# Side-chain requirements of an antibody Fv against TusC/DsrF

The site addressed here on the sulfur relay protein TusC/DsrF from Spongiibacter poses a mixed chemical problem. Its helices present leucine, alanine, proline and tyrosine alongside lysines and aspartates, so a binder must cover nonpolar surface while leaving charged groups paired or solvated.

Target sequence: MKFLYIFSQPPYSSPIAKAALDMALASAAFDQDVSLAFVGEGLLQLIQHQQPSGPHKKSQLGAINALPLYDISQVYYLQKDLAQLGLHADTLVKHASGLDQAGLQRLIAQSERVQSF

Starting Fv: VH: EVQLQESGPSLVKPSQTLSLTCSVTGDSIASELSSWIRKFPGNKLEYMGYILSYGLIYYHPSLKSRISITRDTSKNQHYLQLSSVTTEDTATYYCANLVDFYWGEGTLVTVSA VL: DIVLTQSPATLSVTPGDSVSLSCRASQSVGSIFHWYQQKSHESPRLLIKYVDELASGIPSRFSGSGSGTDFTLSINSVETEDFGMYFCQQRVGRQITFGGGTKLEIK

Modelled complex:
């Protein structure tokens, strides 16, 4: 089954970002075809040099960097949101790839289950 | 605070199975990476394998025929078994989480007749 | 498999010297690249994570840099507590490998 998880929440501001990622990891562990797309402030989860000093100290970046260990290779971010946040792609983890709006729409259409967080 | 502690025999005879336990406190192993690393005499480190959240397992190809990593989440422990050991398996064995950067204290295992 | 080659194997210095330790990968690696210190009879201690991020509690005299195949750990003004072994570590996909280590010793 093809799953798409869409992430819109920043890391460390609440447990939502981590809980959502844990659901995606569980789906991959049960042999589902998992894709992740990061949009809006969700792109902040992909920044390489995070400093978790808030109430959620556990590194979200550590979990993002564990994605390849779960055989999750389809990791995307929306390119327009990168530009709107004033970020360069070089600041993001290397296993994430950019999509334009059309690419994201195709990914949604190709997925059998789509969950947004 | 997360703490990892290795336990098991310090001496194993050739051809036997080396069995070690990693006991974890301060966090649940169900939600974290658990891995085994060994350091040979001469300070060479070798990554042996891991078990992830939800039971995904990976073994280093050179050990694949001899290694087993398992866990018991109710005891918050994970286990290493290495079969058919030789003197070349003499090393200090560590359990670790290399995603969150926790290491056990290490346990020296000597393989000797 | 990705091989990490550390050089020099042994580096003898006087406290106060500044040093650089090299780690070269047999093929390009990403940002999941870390440096550890290990003193005699201790577990490895994380110094630098993700190429250049100083780990919690590590003095600022340590720094990391590099990309692709070439990575460097720098120690500005070595102190007596810094002597010991240094290891690099990489992770690409599911493959995790360590360098052979550099021994930093007093001259």
């Amino acid at each position: 089954m093809k799953f798409l998880y869409i992430f819109s929440q920043p890391p460390y501001s609440s447990p939502i970002a981590k809980a959502a990622l844990d659901m995606a990891l569980a789906s991959a562990a049960f042999d589902q075809d998992v894709s992740l797309a990061f949009v809006g402030e969700g792109l902040l989860q992909l920044i390489q040099h995070q400093q978790p000093s808030g109430p959620h100290k556990k590194s979200q970046l550590g979990a993002i960097n564990a994605l390849p260990l779960y055989d999750i290779s389809q990791v995307y971010y929306l390119q327009k949101d990168l530009a709107q946040l004033g970020l360069h792609a070089d600041t993001l983890v290397k296993h994430a790839s950019g999509l334009d709006q059309a690419g994201l729409q195709r990914l949604i259409a190709q997925s059998e289950r789509v969950q947004s967080f | 605070e997360v703490q990892l502690q290795e336990s098991g025999p310090s001496l194993v005879k050739p051809s036997q199975t080396l069995s070690l336990t990693c006991s974890v406190t301060g966090d649940s192993i169900a939600s974290e990476l658990s891995s085994w690393i060994r350091k040979f005499p001469g300070n060479k480190l070798e990554y042996m394998g891991y078990i992830l959240s939800y039971g995904l397992i990976y073994y280093h190809p050179s050990l694949k025929s001899r290694i087993s990593i398992t866990r018991d989440t109710s005891k918050n422990q994970h286990y290493l078994q290495l079969s058919s050991v030789t003197t070349e398996d003499t090393a200090t064995y560590y359990c670790a989480n290399l995603v969150d950067f926790y290491w056990g204290e290490g346990t020296l295992v000597t393989v000797s007749a | 498999d990705i091989v990490l080659t550390q050089s020099p194997a042994t580096l003898s210095v006087t406290p106060g010297d500044s040093v650089s330790l090299s780690c070269r990968a047999s093929q390009s690696v990403g940002s999941i690249f870390h440096w550890y210190q290990q003193k005699s009879h201790e577990s490895p201690r994380l110094l630098i994570k993700y190429v250049d991020e100083l780990a919690s509690g590590i003095p600022s005299r340590f720094s990391g840099s590099g990309s692709g195949t070439d990575f460097t750990l720098s120690i500005n003004s070595v102190e007596t507590e810094d002597f010991g072994m240094y290891f690099c570590q990489q992770r690409v996909g599911r493959q995790i490998t360590f360098g052979g280590g550099t021994k930093l010793e007093i001259k």

All structures and binding effects described here are computed, not measured. Numbering is sequential along each chain, and residues not assigned to the heavy or light chain belong to the target. Each mutant is built on and compared with the incumbent, the best design so far.

## 1. Heavy-chain Tyr54

Mutating heavy-chain tyrosine 54 to phenylalanine leaves expected affinity about the same, and the starting design remains the incumbent. The hydrogen bond to the Asp22 backbone disappears, but the ring still lies against Leu25 and Ala26, suggesting that the hydroxyl is dispensable.

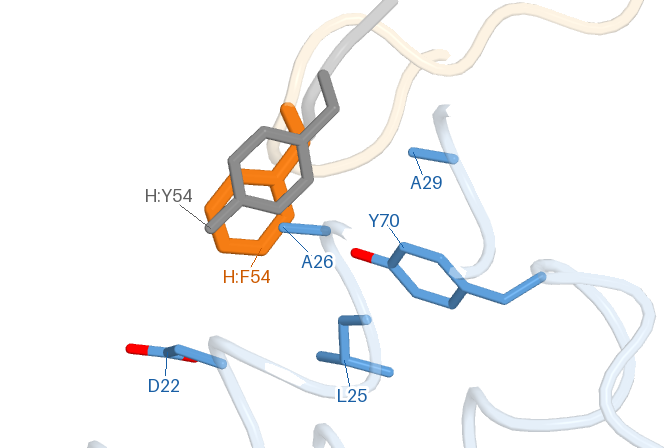
Heavy-chain tyrosine 54 (gray) to phenylalanine (orange), with target residues including Asp22, Leu25 and Ala26 in blue. Throughout, dashed lines are the polar contacts of just the one model drawn; only those that persist from model to model count as bonds in the text.

## 2. Heavy-chain Asp27; light-chain Gly30 and Tyr50

Heavy-chain aspartate 27 to lysine, with light-chain glycine 30 to leucine and tyrosine 50 to isoleucine, is expected to reduce affinity greatly. No reliable binding geometry emerges. Reversing the aspartate's charge could turn its salt bridge with Lys58 into repulsion, although the light-chain mutations may also contribute.

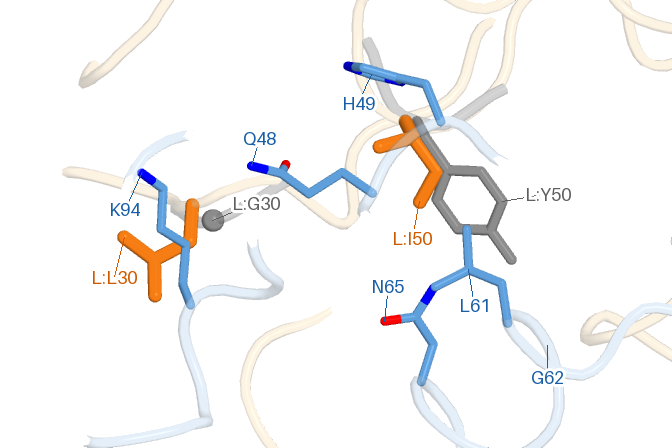
Light-chain glycine 30 to leucine and tyrosine 50 to isoleucine, overlaid on the incumbent's pose, with target Gln48, Asn65 and Lys94.

## 3. Light-chain Asp52, Gly93 and Arg94

With light-chain aspartate 52 to leucine, glycine 93 to tryptophan and arginine 94 to methionine, the Fv is far less likely to bind, by the model. Its placement becomes uncertain. The glycine originally grazes Pro68 and Leu69, where tryptophan may not fit, and methionine removes a positive charge beside Asp71.

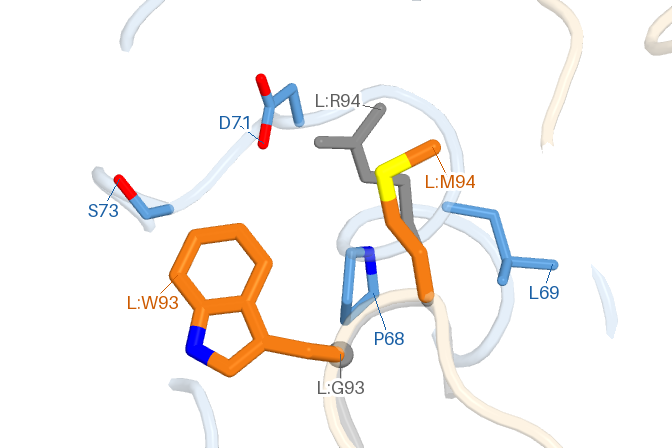
Light-chain glycine 93 to tryptophan and arginine 94 to methionine, overlaid on the incumbent's pose, with target Pro68, Leu69 and Asp71.

## 4. Light-chain Ile32

Light-chain isoleucine 32 to glutamine has little effect on predicted affinity and is not retained. Isoleucine has no consistent partner, and glutamine only brushes Pro68 and His95, apparently too lightly to matter.

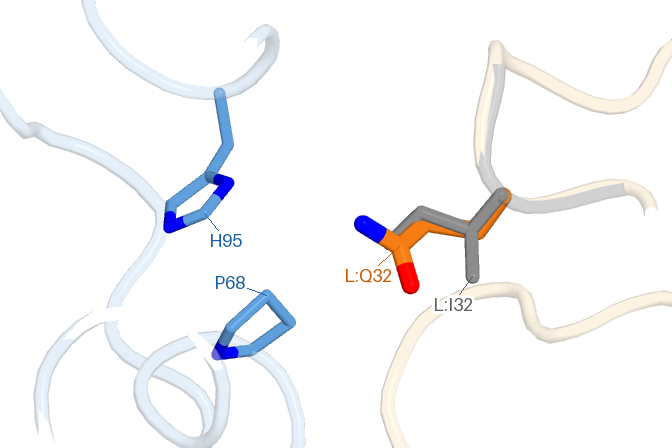
Light-chain isoleucine 32 to glutamine near target Pro68 and His95, with the incumbent overlaid on the mutant's pose.

## 5. Heavy-chain Leu52

Changing heavy-chain leucine 52 to phenylalanine is expected to reduce affinity sharply. Leucine rests against Leu69 and Tyr70, whereas the mutant cannot be placed reliably. Both side chains are hydrophobic, so size or shape is the probable cause.

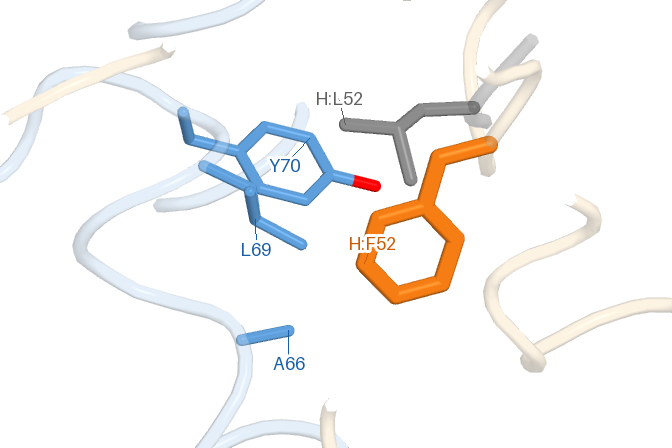
Heavy-chain leucine 52 to phenylalanine, with target Ala66, Leu69 and Tyr70.

## 6. Heavy-chain Leu33

Heavy-chain leucine 33 to aspartate makes binding much less likely, by the model. The leucine contacts Leu69, and the mutant yields no well-defined complex. A carboxylate here would presumably have to shed water without finding a polar partner.

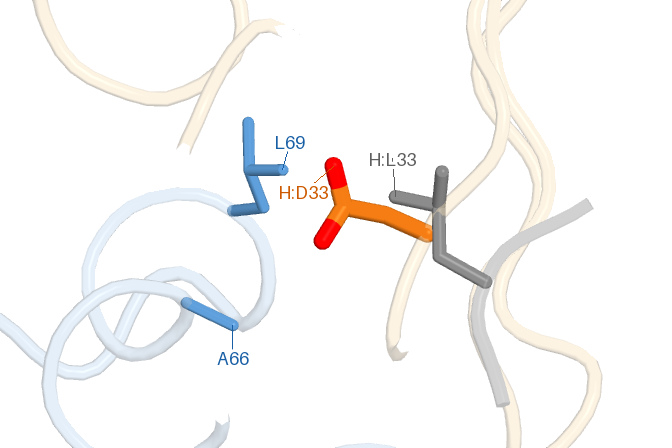
Heavy-chain leucine 33 to aspartate, with target Ala66 and Leu69.

## 7. Heavy-chain Asp27 and Leu52; light-chain Tyr50

Combining heavy-chain aspartate 27 to glutamine and leucine 52 to tyrosine with light-chain tyrosine 50 to serine is expected to reduce affinity severely. The pose is unresolved. An aromatic ring beside Leu69 and Tyr70 recalls mutant 5, but losing the charge that pairs with Lys58 may matter too.

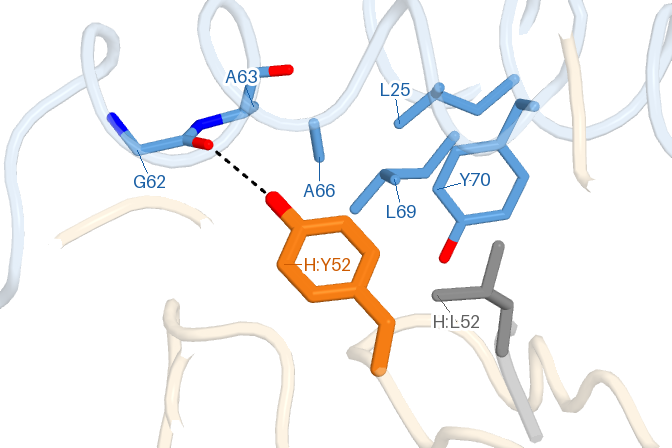
Heavy-chain leucine 52 to tyrosine, with target residues including Ala66, Leu69 and Tyr70.

## 8. Heavy-chain Leu52 and Leu56; light-chain Ser31

This mutant carries heavy-chain leucine 52 to glycine and leucine 56 to phenylalanine, plus light-chain serine 31 to alanine. It is less likely to bind, by the model, and has no dependable pose. The leucines together cover Ala29, Leu69 and Tyr70, so glycine plausibly leaves a cavity, although its effect is not isolated.

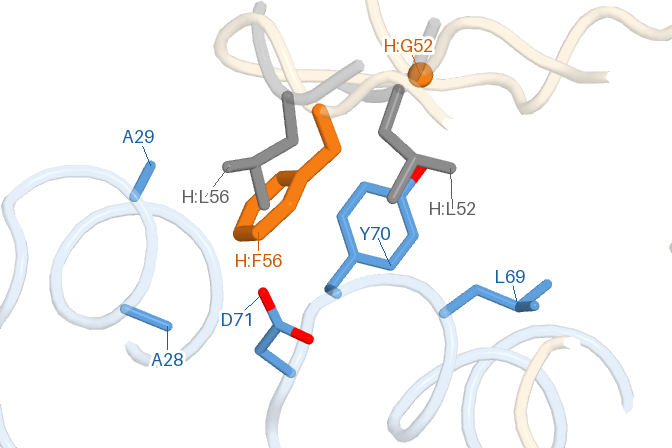
Heavy-chain leucine 52 to glycine and leucine 56 to phenylalanine, with target Ala29, Leu69 and Tyr70.

## 9. Heavy-chain Ser53

Heavy-chain serine 53 to tyrosine brings a large reduction in expected affinity. Serine hydrogen-bonds to Tyr70 through its backbone and hydroxyl. With its neighbours unchanged, a bulky replacement may disturb this arrangement, but the modelled complex is too uncertain to show how.

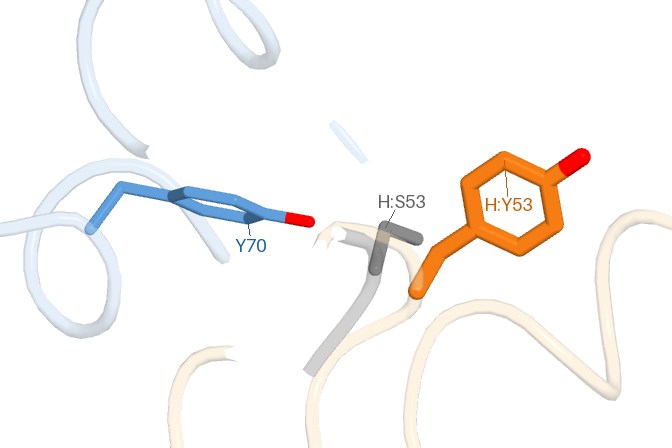
Heavy-chain serine 53 to tyrosine, with target Tyr70.

## 10. Heavy-chain Tyr54; light-chain Ile32 and Glu53

Heavy-chain tyrosine 54 to phenylalanine, with light-chain isoleucine 32 to glutamine and glutamate 53 to aspartate, is expected to enhance affinity. This mutant becomes the incumbent.

The shorter acid keeps a hydrogen bond to His49 and adds another to Gln48. Salt bridges appear from light-chain Asp52 to Lys94 and from light-chain Arg94 to Asp71, while heavy-chain Tyr50 and Ser53 lose side-chain hydrogen bonds. The first two mutations are neutral alone, which points to the aspartate or to the combination.

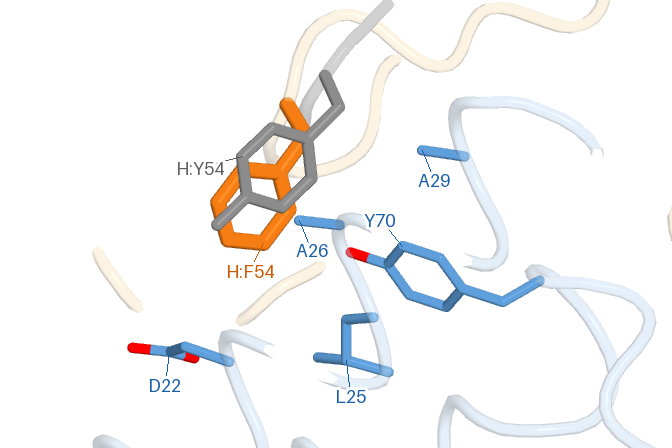
Heavy-chain tyrosine 54 to phenylalanine, with target Asp22, Leu25 and Ala26.

## 11. Heavy-chain Tyr102; light-chain Arg91 and Gly93

Adding heavy-chain tyrosine 102 to glutamate, with light-chain arginine 91 to tyrosine and glycine 93 to arginine, makes the Fv more likely to bind, by the model. All three are carried forward.

The glutamate forms a salt bridge with Lys58 from a previously unengaged position. Light-chain Tyr91 preserves the hydrogen bond to the Asn65 backbone and extends packing from Leu69 to Pro68, while light-chain Arg93 bonds to Pro68 backbone to backbone. Light-chain Gln32 now hydrogen-bonds to His95, and light-chain Arg94 switches its salt bridge from Asp71 to Asp31. No single mutation can be credited.

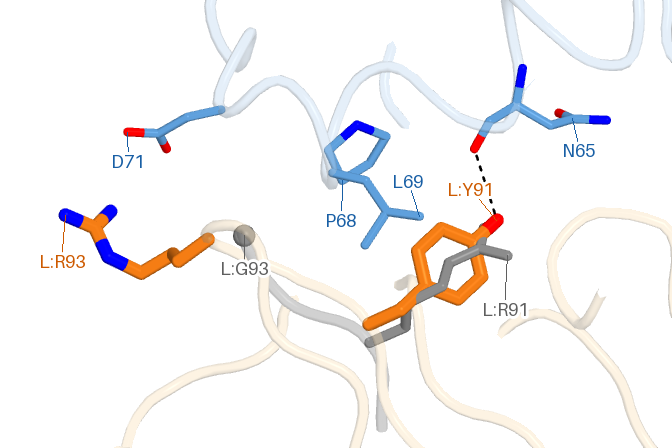
Light-chain arginine 91 to tyrosine and glycine 93 to arginine, with target Asn65, Pro68 and Leu69.

## 12. Heavy-chain Leu33

In this background, heavy-chain leucine 33 to aspartate is expected to reduce affinity greatly. The aspartate leaves Leu69, the Fv shifts, and heavy-chain Glu102 loses its salt bridge with Lys58. Together with mutant 6, this suggests that nonpolar contact here helps position the whole Fv.

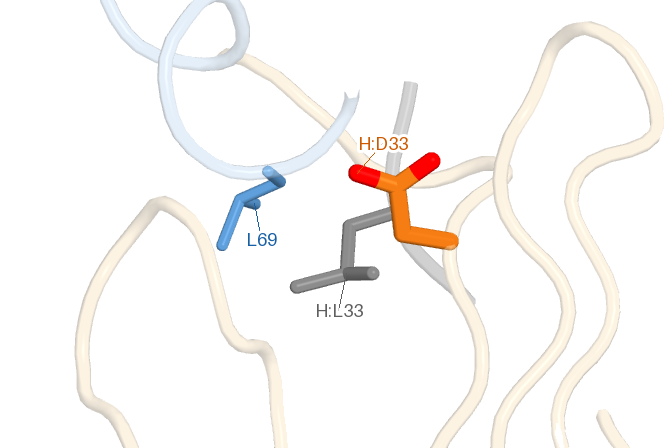
Heavy-chain leucine 33 to aspartate, with target Leu69.

## 13. Heavy-chain Val99

Heavy-chain valine 99 to isoleucine is expected to enhance affinity and joins the incumbent. Valine contacts Asn65 and Ala66, and isoleucine also reaches Gly62 and Leu69. The extra carbon probably fills spare space against the helix, outweighing the lost backbone hydrogen bond between light-chain Arg93 and target Pro68.

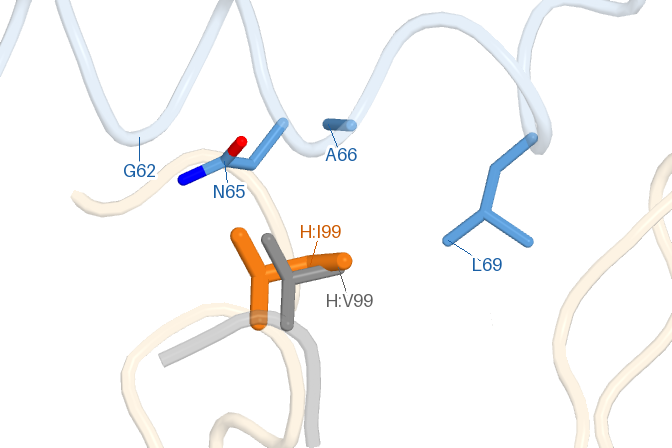
Heavy-chain valine 99 to isoleucine, with target Gly62, Asn65, Ala66 and Leu69.

## 14. Heavy-chain Asp27

With heavy-chain aspartate 27 to tyrosine, binding is less likely, by the model. The aspartate has no persistent contact by this stage. Tyrosine settles against Lys58, which also gains a salt bridge with heavy-chain Asp100. However, heavy-chain Glu32 loses Ala63 and Tyr70, and heavy-chain Leu33 loses Leu69, so peripheral gains seem to come at the expense of central contacts.

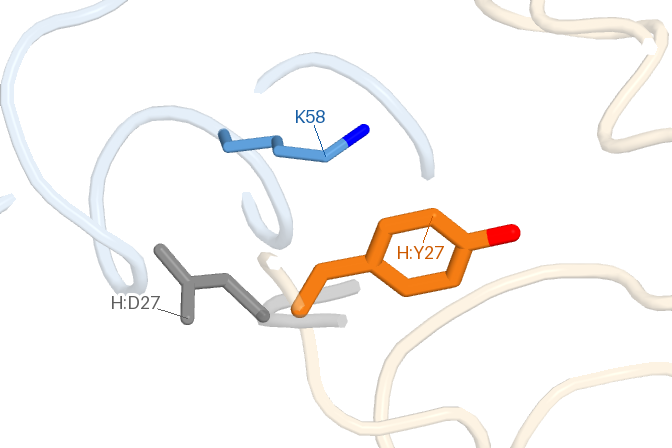
Heavy-chain aspartate 27 to tyrosine, with target Lys58.

## 15. Heavy-chain Ser53, Phe54 and Leu56

Heavy-chain serine 53 to tyrosine, phenylalanine 54 to leucine and leucine 56 to phenylalanine leave predicted affinity essentially unchanged, so the incumbent stands. The serine's backbone hydrogen bond to Tyr70 is lost, but the new leucine contacts Tyr70 and the new phenylalanine reaches Phe30. The tyrosine penalized in mutant 9 is tolerated here, perhaps because its surroundings differ.

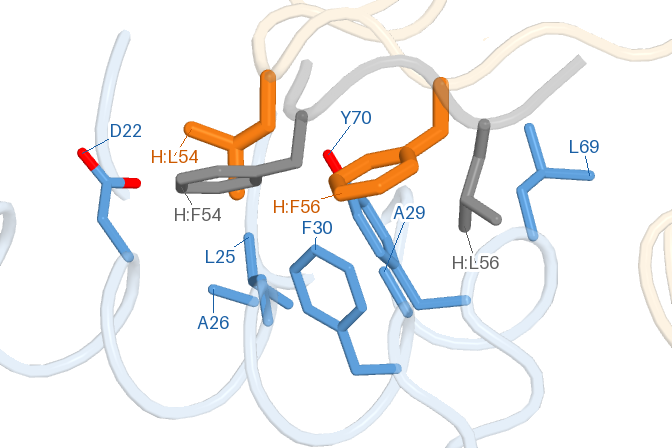
Heavy-chain phenylalanine 54 to leucine and leucine 56 to phenylalanine, with target Leu25, Ala29, Phe30 and Tyr70.

## 16. Light-chain Asp52

Lengthening light-chain aspartate 52 to glutamate is expected to reduce affinity. The salt bridge with Lys94 disappears and nothing replaces it. Because charge is conserved, the pairing appears to depend on side-chain geometry.

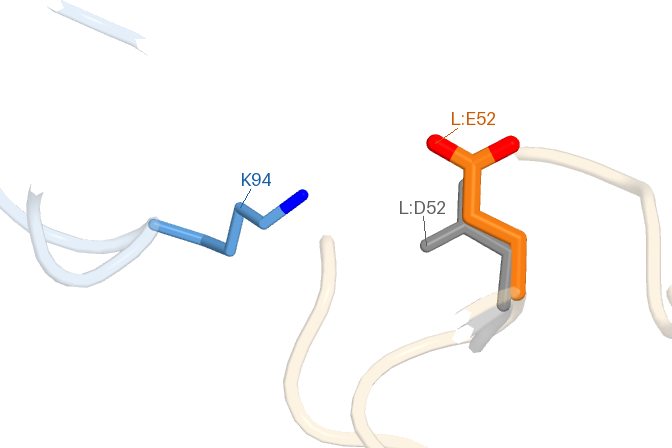
Light-chain aspartate 52 to glutamate, with target Lys94.

## 17. Heavy-chain Leu33 and Tyr50; light-chain Ser31

Heavy-chain leucine 33 to aspartate and tyrosine 50 to isoleucine, with light-chain serine 31 to isoleucine, give a mutant far less likely to bind, by the model. No convincing complex results. Both original heavy-chain residues contact Leu69, and the serine lies against Lys94. Given mutants 6 and 12, the aspartate alone could explain the loss.

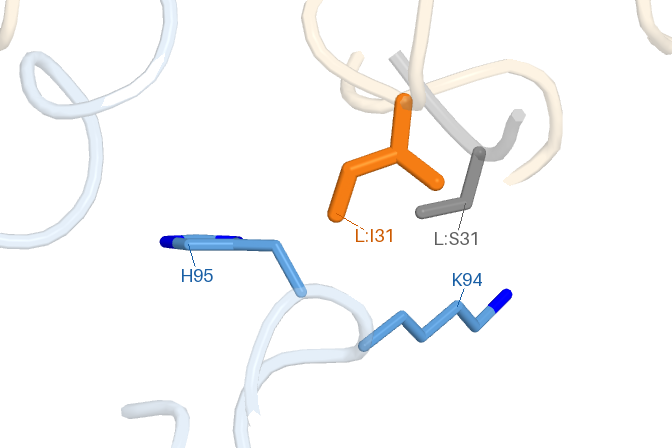
Light-chain serine 31 to isoleucine, with target Lys94 and His95.

## The resulting design and the site's preferences

Mutant 13, which includes the mutations of mutants 10 and 11, is the best overall. By the model, it is far more likely to bind than the starting Fv, and its interface is predicted with confidence.

Final Fv: VH: EVQLQESGPSLVKPSQTLSLTCSVTGDSIASELSSWIRKFPGNKLEYMGYILSFGLIYYHPSLKSRISITRDTSKNQHYLQLSSVTTEDTATYYCANLIDFEWGEGTLVTVSA VL: DIVLTQSPATLSVTPGDSVSLSCRASQSVGSQFHWYQQKSHESPRLLIKYVDDLASGIPSRFSGSGSGTDFTLSINSVETEDFGMYFCQQYVRRQITFGGGTKLEIK

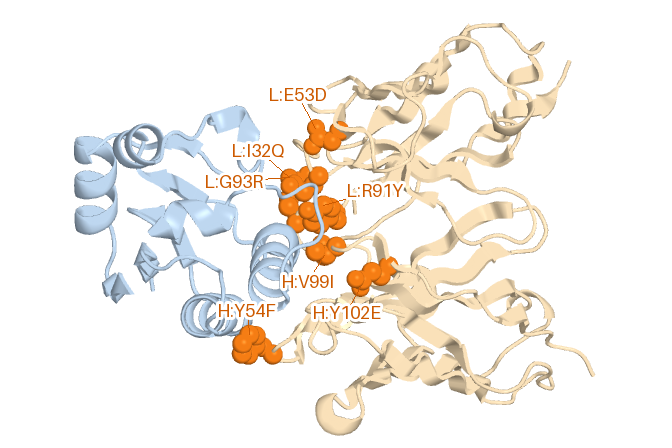
The final complex, with the target pale blue, the Fv pale orange and side chains that differ from the start as orange spheres.

The predictions favor closely fitted nonpolar contact around target Leu69 and Tyr70. The best-supported choices are heavy-chain Leu33, Leu52 and Ile99, with heavy-chain Tyr50 and Leu56 and light-chain Tyr91 and Ile96 completing the cover. Heavy-chain position 54 suits a hydrophobic side chain against Leu25, with no apparent need for a hydroxyl.

At the rim, the favored design sets acids against lysines: heavy-chain Glu102 at Lys58, and light-chain Asp52 and Asp53 at Lys94. Among these, only light-chain position 52 is tested alone, and it prefers aspartate to glutamate.

In the heavy chain, the predictions argue against aspartate at position 33, an aromatic ring or possibly glycine at 52, tyrosine at 27, and tyrosine introduced alone at 53. New peripheral contacts appear worthwhile only while the packing around target Leu69 holds.